The target is D,D-heptose 1,7-bisphosphate phosphatase, a bacterial enzyme. The binding site spans one of its helices, a neighbouring strand and the loop between them. The structures and binding effects described here are all computed predictions, not measurements.

Target sequence: MVIENNIKRPAVFLDRDGTIIEDRGHLSRPSQVIFFTETVSALRRLNELFDLFIVTNQSGVAKGLLTMDDVGCVNGHVVSYLAECGIRITDIYVCPHDSSDNCECIKPKPYFLKKAEKEHGIDLSRSFAIGDHPHDVAFAENAGAHGIYVLTGHGMKHRHELSKEALIAAGIEAAADIICRSAAAGR

Starting minibinder, 63 residues: MAEKELKEFLDRMFKRFRLPSFEKFGGIAPVLAMMDKVLLKRMTGEEREEYLRLKEAWERERR

Computed backbone of the complex, before any changes:
């Protein structure tokens, strides 16, 4: 049997709060999760072409407002719900640190992109990250992936901080439109 | 020990369901709630029997 060690897959790296679910502060319980209306349809379309990941900064843990168990419980609800809708999340990466902790994993540091590349065989040059903060775009660009900024969550508030070249979408469905058109053109 | 056997079972089931590692979702208690609410209906009869046996053994050891 021949195993191909260099097969690489394109991926979409999703911020959680403000991108696929409403940003309601430091979520600690499944009952607090509210999906955007278009999340399921957008993620189904993306999952036909891409492996999907969640990458989330959860500074509430470092601040003592959340535990890692709280974060895991909310993430389990999100992933389980999406799985029942036919959407597979390949992995979840959580940074539990505050920005002052000088950790290696907080976005926009590309740590989790490189980890996904190694652990899951991801082709970062054909991959995208979607999020509602400028650090989500820089996160992608710092590893040679492509950033899509969304105006949901905190996106309107921080839009002026983006470079003029940034790809901006109204929300997750519009981001999926951009990504899926990009994939079709490269075929 | 019952916890080790339960963790091995959870690892197999999460892999079968194509989910991230169960360890990404908190401690065992939250993961069992996820199993009970969402994943139990996706198990075969044999998997359900093994799950319930392992869960009971783990709960017994914690008393």
């Amino acid at each position: 049997m021949v195993i191909e060690n260099n097969i690489k897959r394109p991926a979409v790296f999703l911020d959680r709060d403000g991108t696929i679910i409403e940003d309601r502060g430091h979520l600690s319980r499944p009952s607090q999760v509210i999906f955007f209306t278009e999340t399921v349809s957008a993620l189904r379309r993306l999952n036909e072409l891409f492996d999907l990941f969640i990458v989330t900064n959860q500074s509430g843990v470092a601040k003592g407002l959340l535990t890692m168990d709280d974060v895991g419980c909310v993430n389990g609800h999100v992933v389980s719900y999406l799985a029942e809708c036919g959407i597979r999340i390949t992995d979840i990466y959580v940074c539990p640190h505050d920005s002052s902790d000088n950790c290696e994993c907080i976005k926009p540091k590309p740590y989790f992109l490189k980890k996904a590349e190694k652990e899951h065989g991801i082709d970062l040059s054909r991959s995208f990250a979607i999020g509602d903060h400028p650090h989500d775009v820089a996160f992608a660009e710092n590893a040679g992936a492509h950033g899509i900024y969304v105006l949901t969550g905190h996106g309107m508030k921080h839009r002026h901080e983006l470079s003029k070249e940034a790809l901006i979408a109204a929300g997750i469905e519009a981001a999926a439109d951009i990504i899926c058109r990009s994939a079709a053109a490269g075929r | 020990m019952a916890e080790k056997e339960l963790k091995e079972f959870l690892d197999r089931m999460f892999k079968r369901f194509r989910l991230p590692s169960f360890e990404k979702f908190g401690g065992i208690a939250p993961v069992l709630a996820m199993m009970d609410k969402v994943l139990l209906k996706r198990m075969t009869g044999e998997e359900r029997e093994e799950y319930l046996r392992l869960k009971e053994a783990w709960e017994r050891e914690r008393r």

Each mutant is made from, and compared with, the best design so far, called the working design.

Gain, loss or no change from replacing binder Arg18 with Lys and Leu19 with Glu? A large predicted loss. In the binder's loop, Arg18 rests against target Arg88 and makes a backbone hydrogen bond to it, while Leu19 grazes target Val79 and Ala83. The mutant has no reliable placement. A charge beside those nonpolar residues may be costly, but either replacement could be responsible.

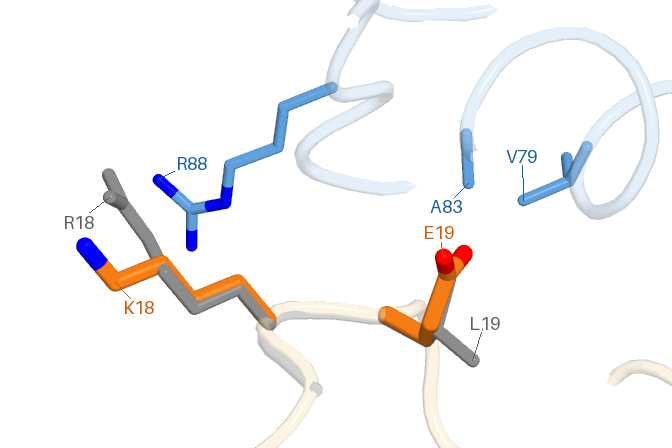
Arg18 to Lys and Leu19 to Glu, overlaid on the earlier pose, with old side chains gray, new ones orange, and target Val79, Ala83 and Arg88 blue. These views use one predicted model apiece and draw its polar contacts as dashes; the description keeps to bonds found in a majority of the models.

Would the Phe25 to Ser mutant bind more weakly or more strongly? Much more weakly, the prediction says. This loop phenylalanine lies against target Asn75, Gly76, Val79 and Ile92, bridging helix and strand. Small, polar serine probably cannot fill that space, and no convincing complex emerges.

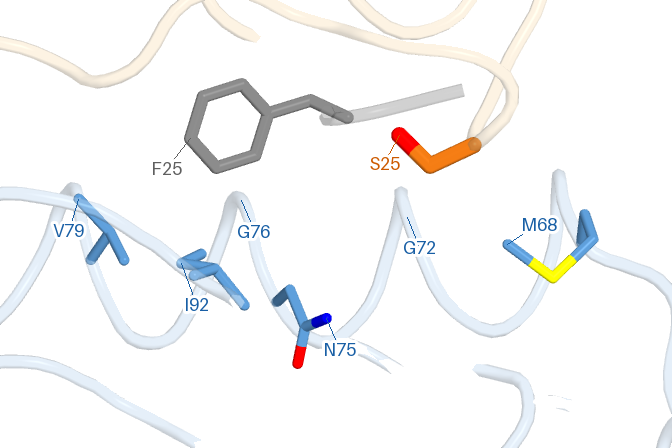
Phe25 to Ser, overlaid near target Asn75, Gly76, Val79 and Ile92.

True or false: Arg18 to Gln with Phe25 to Tyr changes binding very little. False; predicted binding deteriorates sharply. The old contacts with target Arg88 and the patch around Val79 give way to an uncertain arrangement. Tyrosine's hydroxyl may be hard to bury, though its effect cannot be separated from glutamine's.

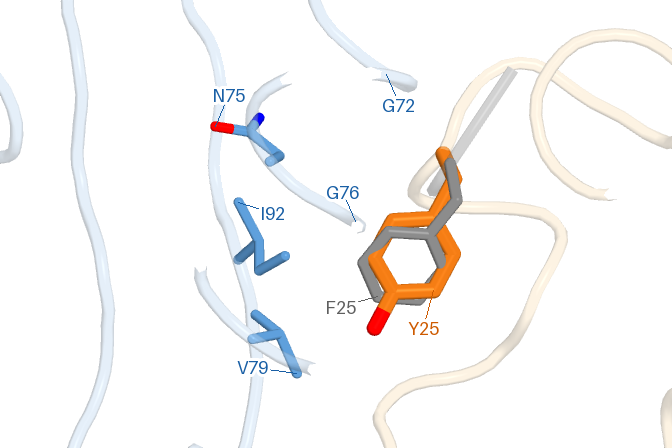
Phe25 to Tyr among target Gly72, Asn75, Gly76, Val79 and Ile92.

Can you tell whether Lys41 to Ala improves affinity? Yes, predicted affinity improves. Lys41, on the binder's second helix, forms a salt bridge with target Glu84, whereas alanine makes no lasting contact. Elsewhere, binder Pro20 gains contact with target Thr90, and binder Met34 meets target His77 and makes a backbone hydrogen bond to Ser80. Giving up the salt bridge may let the binder settle more snugly. This mutant becomes the working design.

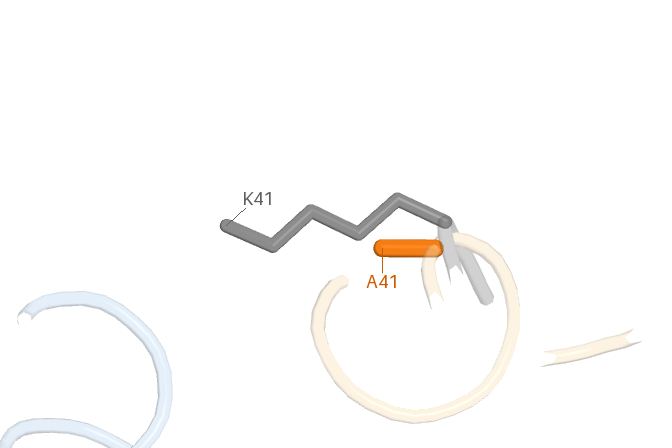
Lys41 to Ala, with the old binder overlaid on the new pose.

Would the binder bind better or worse after Gly27 to Asn and Pro30 to Glu? Far worse, as modelled. Gly27 has no regular partner, while Pro30, in the second helix, sits against target Cys73. The mutant cannot be placed reliably, and the pair leaves open which replacement is at fault.

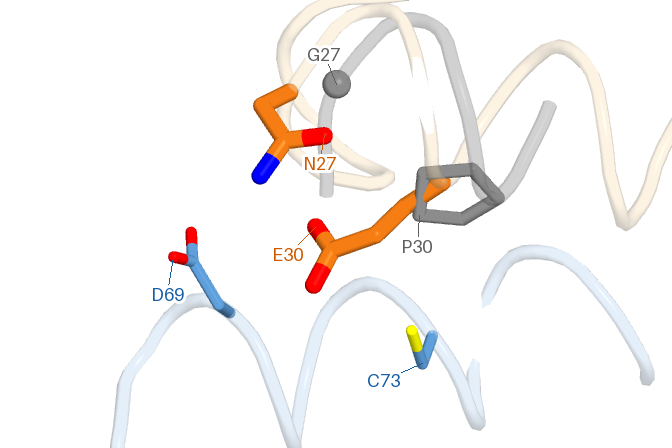
Gly27 to Asn and Pro30 to Glu near target Asp69 and Cys73.

Does Arg42 to Tyr bring a gain, a loss or no change? A large computed loss. Arg42 only brushes target Ala83, yet the mutant has no dependable bound position. So light a contact does not explain the result.

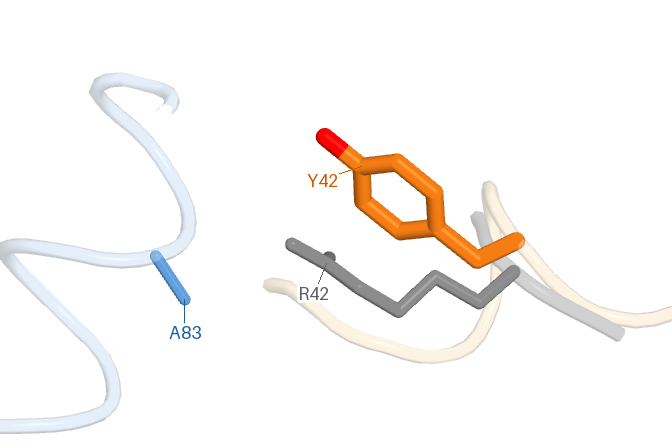
Arg42 to Tyr, overlaid beside target Ala83.

Would Pro30 to Glu alone weaken or strengthen binding? It is expected to weaken it greatly. Proline's contact with target Cys73 gives way to an ill-defined complex, so this replacement is damaging even without Asn27. A compact, rigid ring probably suits this spot better than a flexible, charged chain.

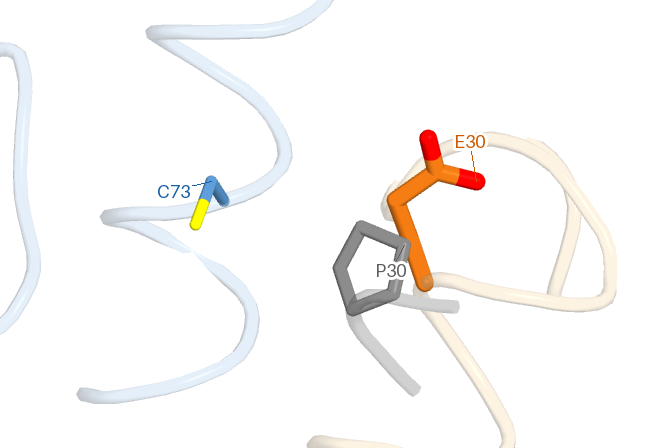
Binder Pro30 to Glu beside target Cys73.

True or false: Val31 to Thr with Met43 to Pro makes little difference. False; modelled binding falls steeply. Neither original residue touches the target consistently, so contacts do not explain why the mutant finds no clear position. Added polarity within the second helix, or proline just beyond it, might disturb the binder's own fold.

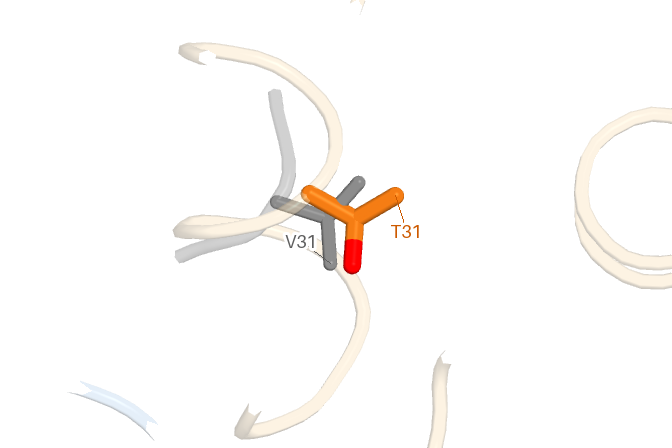
Val31 to Thr, overlaid on the earlier pose.

Does Pro20 to His improve affinity? No, predicted affinity drops heavily. Pro20 nestles against target Thr90 and Asp91, at the start of the strand. Histidine is larger and leaves the backbone freer, either of which could explain why the mutant lacks a trustworthy fit.

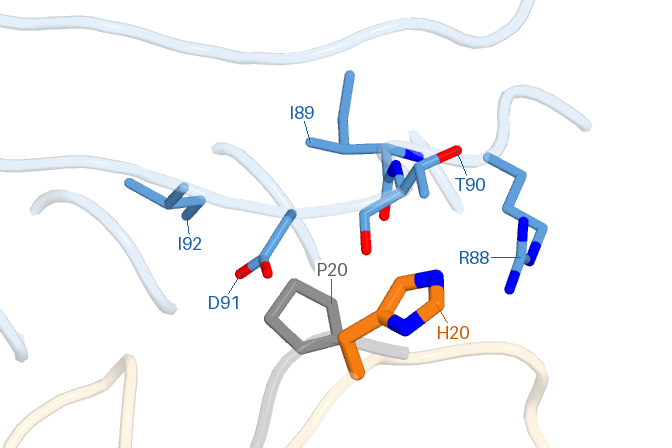
Pro20 to His beside target Arg88 through Ile92.

Is binding better or worse after Phe17 to Tyr? Neither; it is predicted to be similar. Phe17, on the first helix, skims target Arg88, and tyrosine keeps no regular contact. Some packing elsewhere lapses, including binder Pro20 on target Thr90 and binder Val38 on target Glu84, apparently at little cost. The working design keeps Phe17.

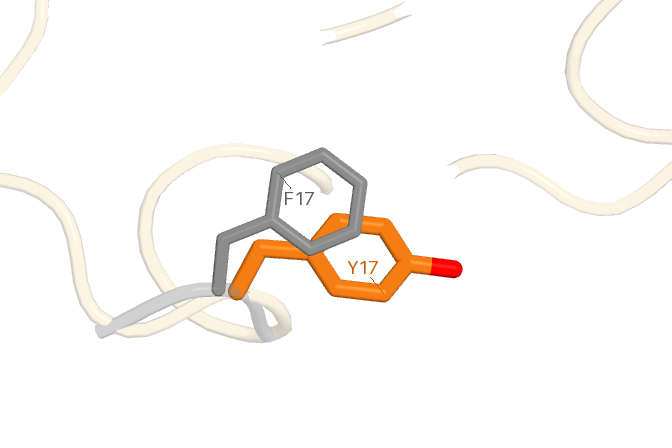
Phe17 to Tyr on the binder.

Gain, loss or no change from Lys24 to Arg? A large loss is predicted. From the binder's loop, Lys24 forms a salt bridge with target Asp91 and a hydrogen bond to the backbone of target Ile92. Arginine keeps the charge but yields no credible complex, suggesting that the size and geometry of lysine's tip matter too.

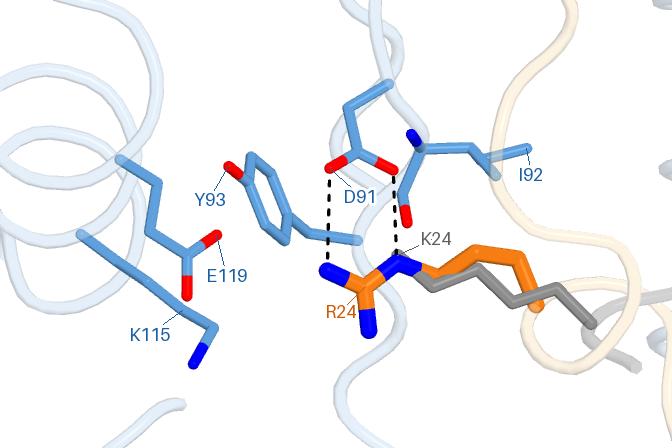
Lys24 to Arg near target Asp91, Ile92 and Tyr93.

Would Gly26 to Met with Met34 to Leu make binding weaker or stronger? Much weaker, by prediction. Gly26 lightly touches target Asp69 and Gly72. Met34 lies against target Cys73, Gly76, His77 and the target's own Pro30, with a backbone hydrogen bond to Ser80. The mutant's placement is unresolved. Branched leucine may fit poorly, or the loop may need its glycine.

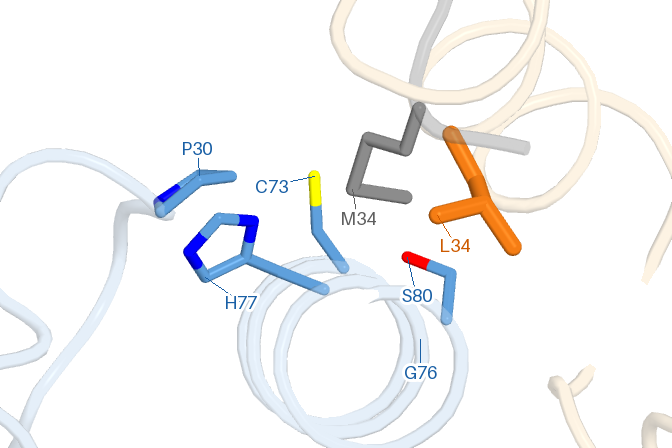
Met34 to Leu among target Pro30, Cys73, Gly76, His77 and Ser80.

True or false: Gly26 to Ser hardly alters binding. False; computed binding is far worse. Where glycine makes only glancing contact, serine presses on target Asp69 and hydrogen-bonds to the backbone of target Met68. However, binder Met34 loses target Cys73 and His77, and binder Met35 loses target Ser80. A side chain here may shift the second helix away, costing more than the new contacts supply.

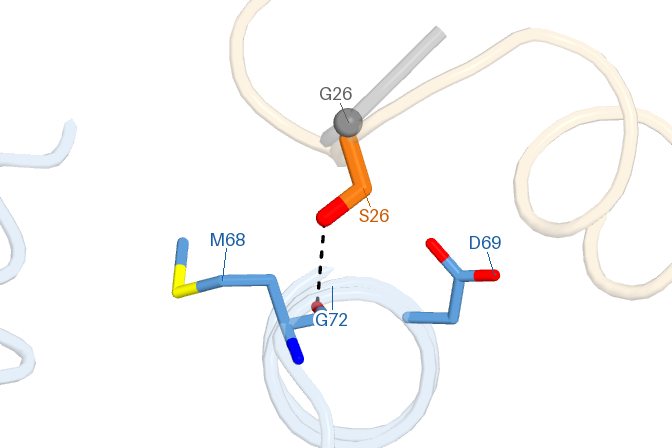
Gly26 to Ser near target Met68, Asp69 and Gly72, with the old binder overlaid on the new pose.

Can you say whether Gly27 to Asn with Met35 to Phe improves affinity? Yes, predicted affinity improves greatly. Met35 touches target Ser80, whereas phenylalanine also covers target Gly76 and Val79. Asn27 just reaches target Asp69, where glycine has no steady contact. Binder Pro20 adds packing on target Ile92, and binder Arg42 hydrogen-bonds to the backbone of target Ala83, though binder Met34 leaves target Pro30. A broad ring plausibly suits the helix surface that Gly76 leaves open, but neither replacement is tested alone. Both enter the working design.

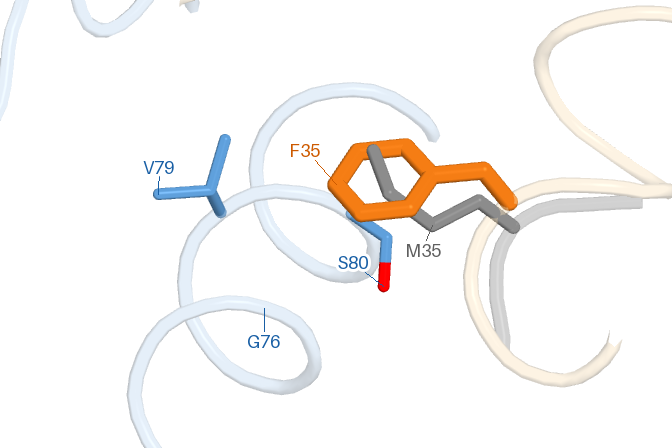
Met35 to Phe beside target Gly76, Val79 and Ser80.

Would the binder do better or worse with Pro20 to Thr and Pro30 to Tyr? Far worse, according to the prediction. Pro20 now lies along target Ile89 through Ile92, and binder Pro30 meets target Cys73. Without them no firm arrangement appears. Lost packing or rigidity at either position could be the cause.

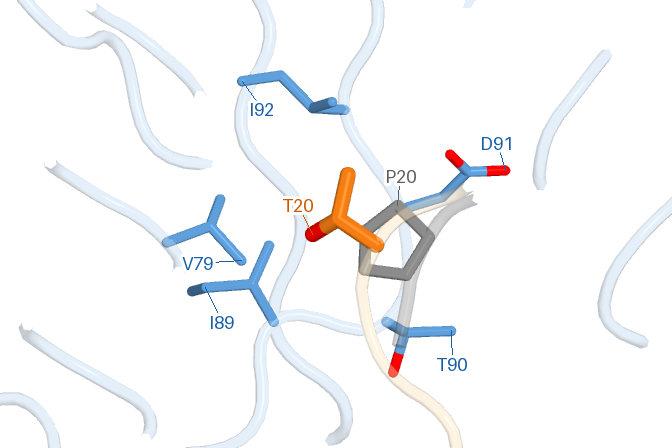
Pro20 to Thr, overlaid near target Val79 and Ile89 through Ile92.

Is Arg18 to Ile with Pro30 to Glu a gain, a loss or no change? A large modelled loss. Arg18 leans on target Arg88 despite their like charges, and Pro30 on target Cys73, while the mutant's position is uncertain. Since Glu30 is already harmful alone in an earlier design, this says little about isoleucine.

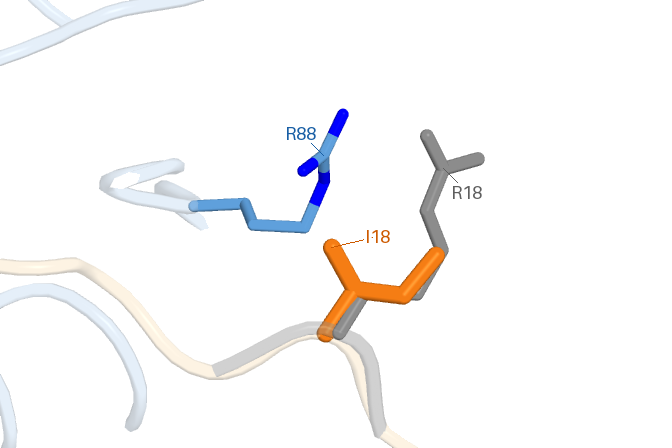
Arg18 to Ile, overlaid beside target Arg88.

Would the Val38 to Gly mutant bind more weakly or more strongly? Much more weakly, as computed. Valine sits against target Ala83 and Glu84, while glycine scarcely reaches Glu84. Binder Arg18 regains a backbone hydrogen bond to target Arg88, but that does not compensate. Glycine probably leaves a gap and may also loosen the second helix.

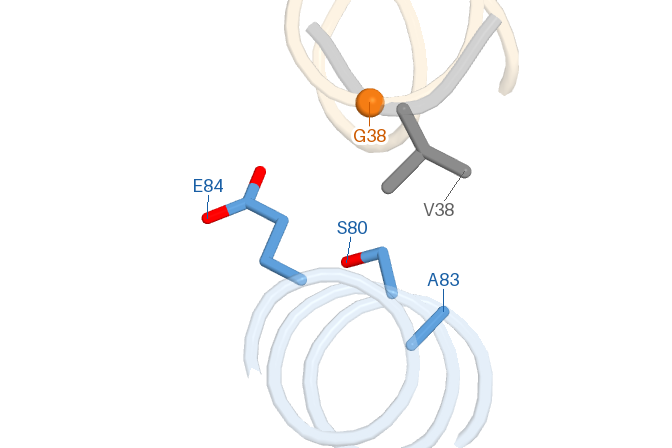
Val38 to Gly near target Ser80, Ala83 and Glu84.

The best design overall carries Gly27 to Asn, Met35 to Phe and Lys41 to Ala. It is predicted to bind far better than the starting design, with a confidently modelled interface.

Final sequence: MAEKELKEFLDRMFKRFRLPSFEKFGNIAPVLAMFDKVLLARMTGEEREEYLRLKEAWERERR

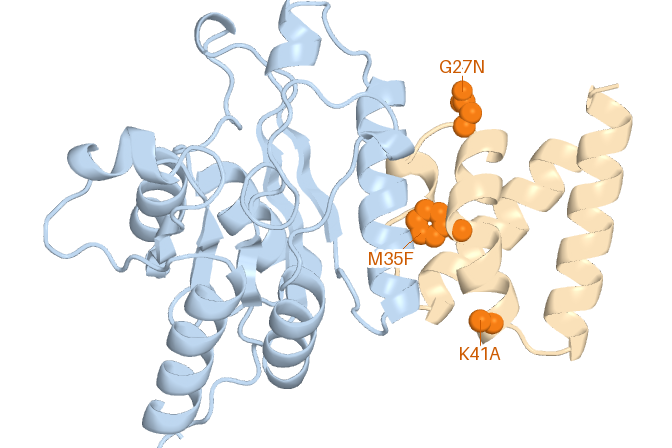
The final complex, with the target pale blue, the binder pale orange and the side chains that differ from the start as orange spheres.

The predictions favor a binder that covers the target's helix with nonpolar side chains: Phe25 and Phe35 over target Gly76 and Val79, Pro30 at target Cys73, Met34 near target His77, and Val38 at target Ala83 and Glu84. The support for Phe35 comes only in company with Asn27. Along the target's strand, they favor a rigid Pro20, and Lys24 to pair with target Asp91 and the Ile92 backbone. At the edges, binder Arg42 reaches the backbone of target Ala83, and binder Arg18 meets target Arg88, though Arg18 is never tested alone.

At binder position 41, a small alanine is preferred to a salt-bridging lysine. The predictions argue against adding a side chain at Gly26, putting glutamate at position 30, shrinking Phe25 or Val38, or treating arginine as a substitute for Lys24. A new polar contact appears worth little if it displaces the packing along the target's helix.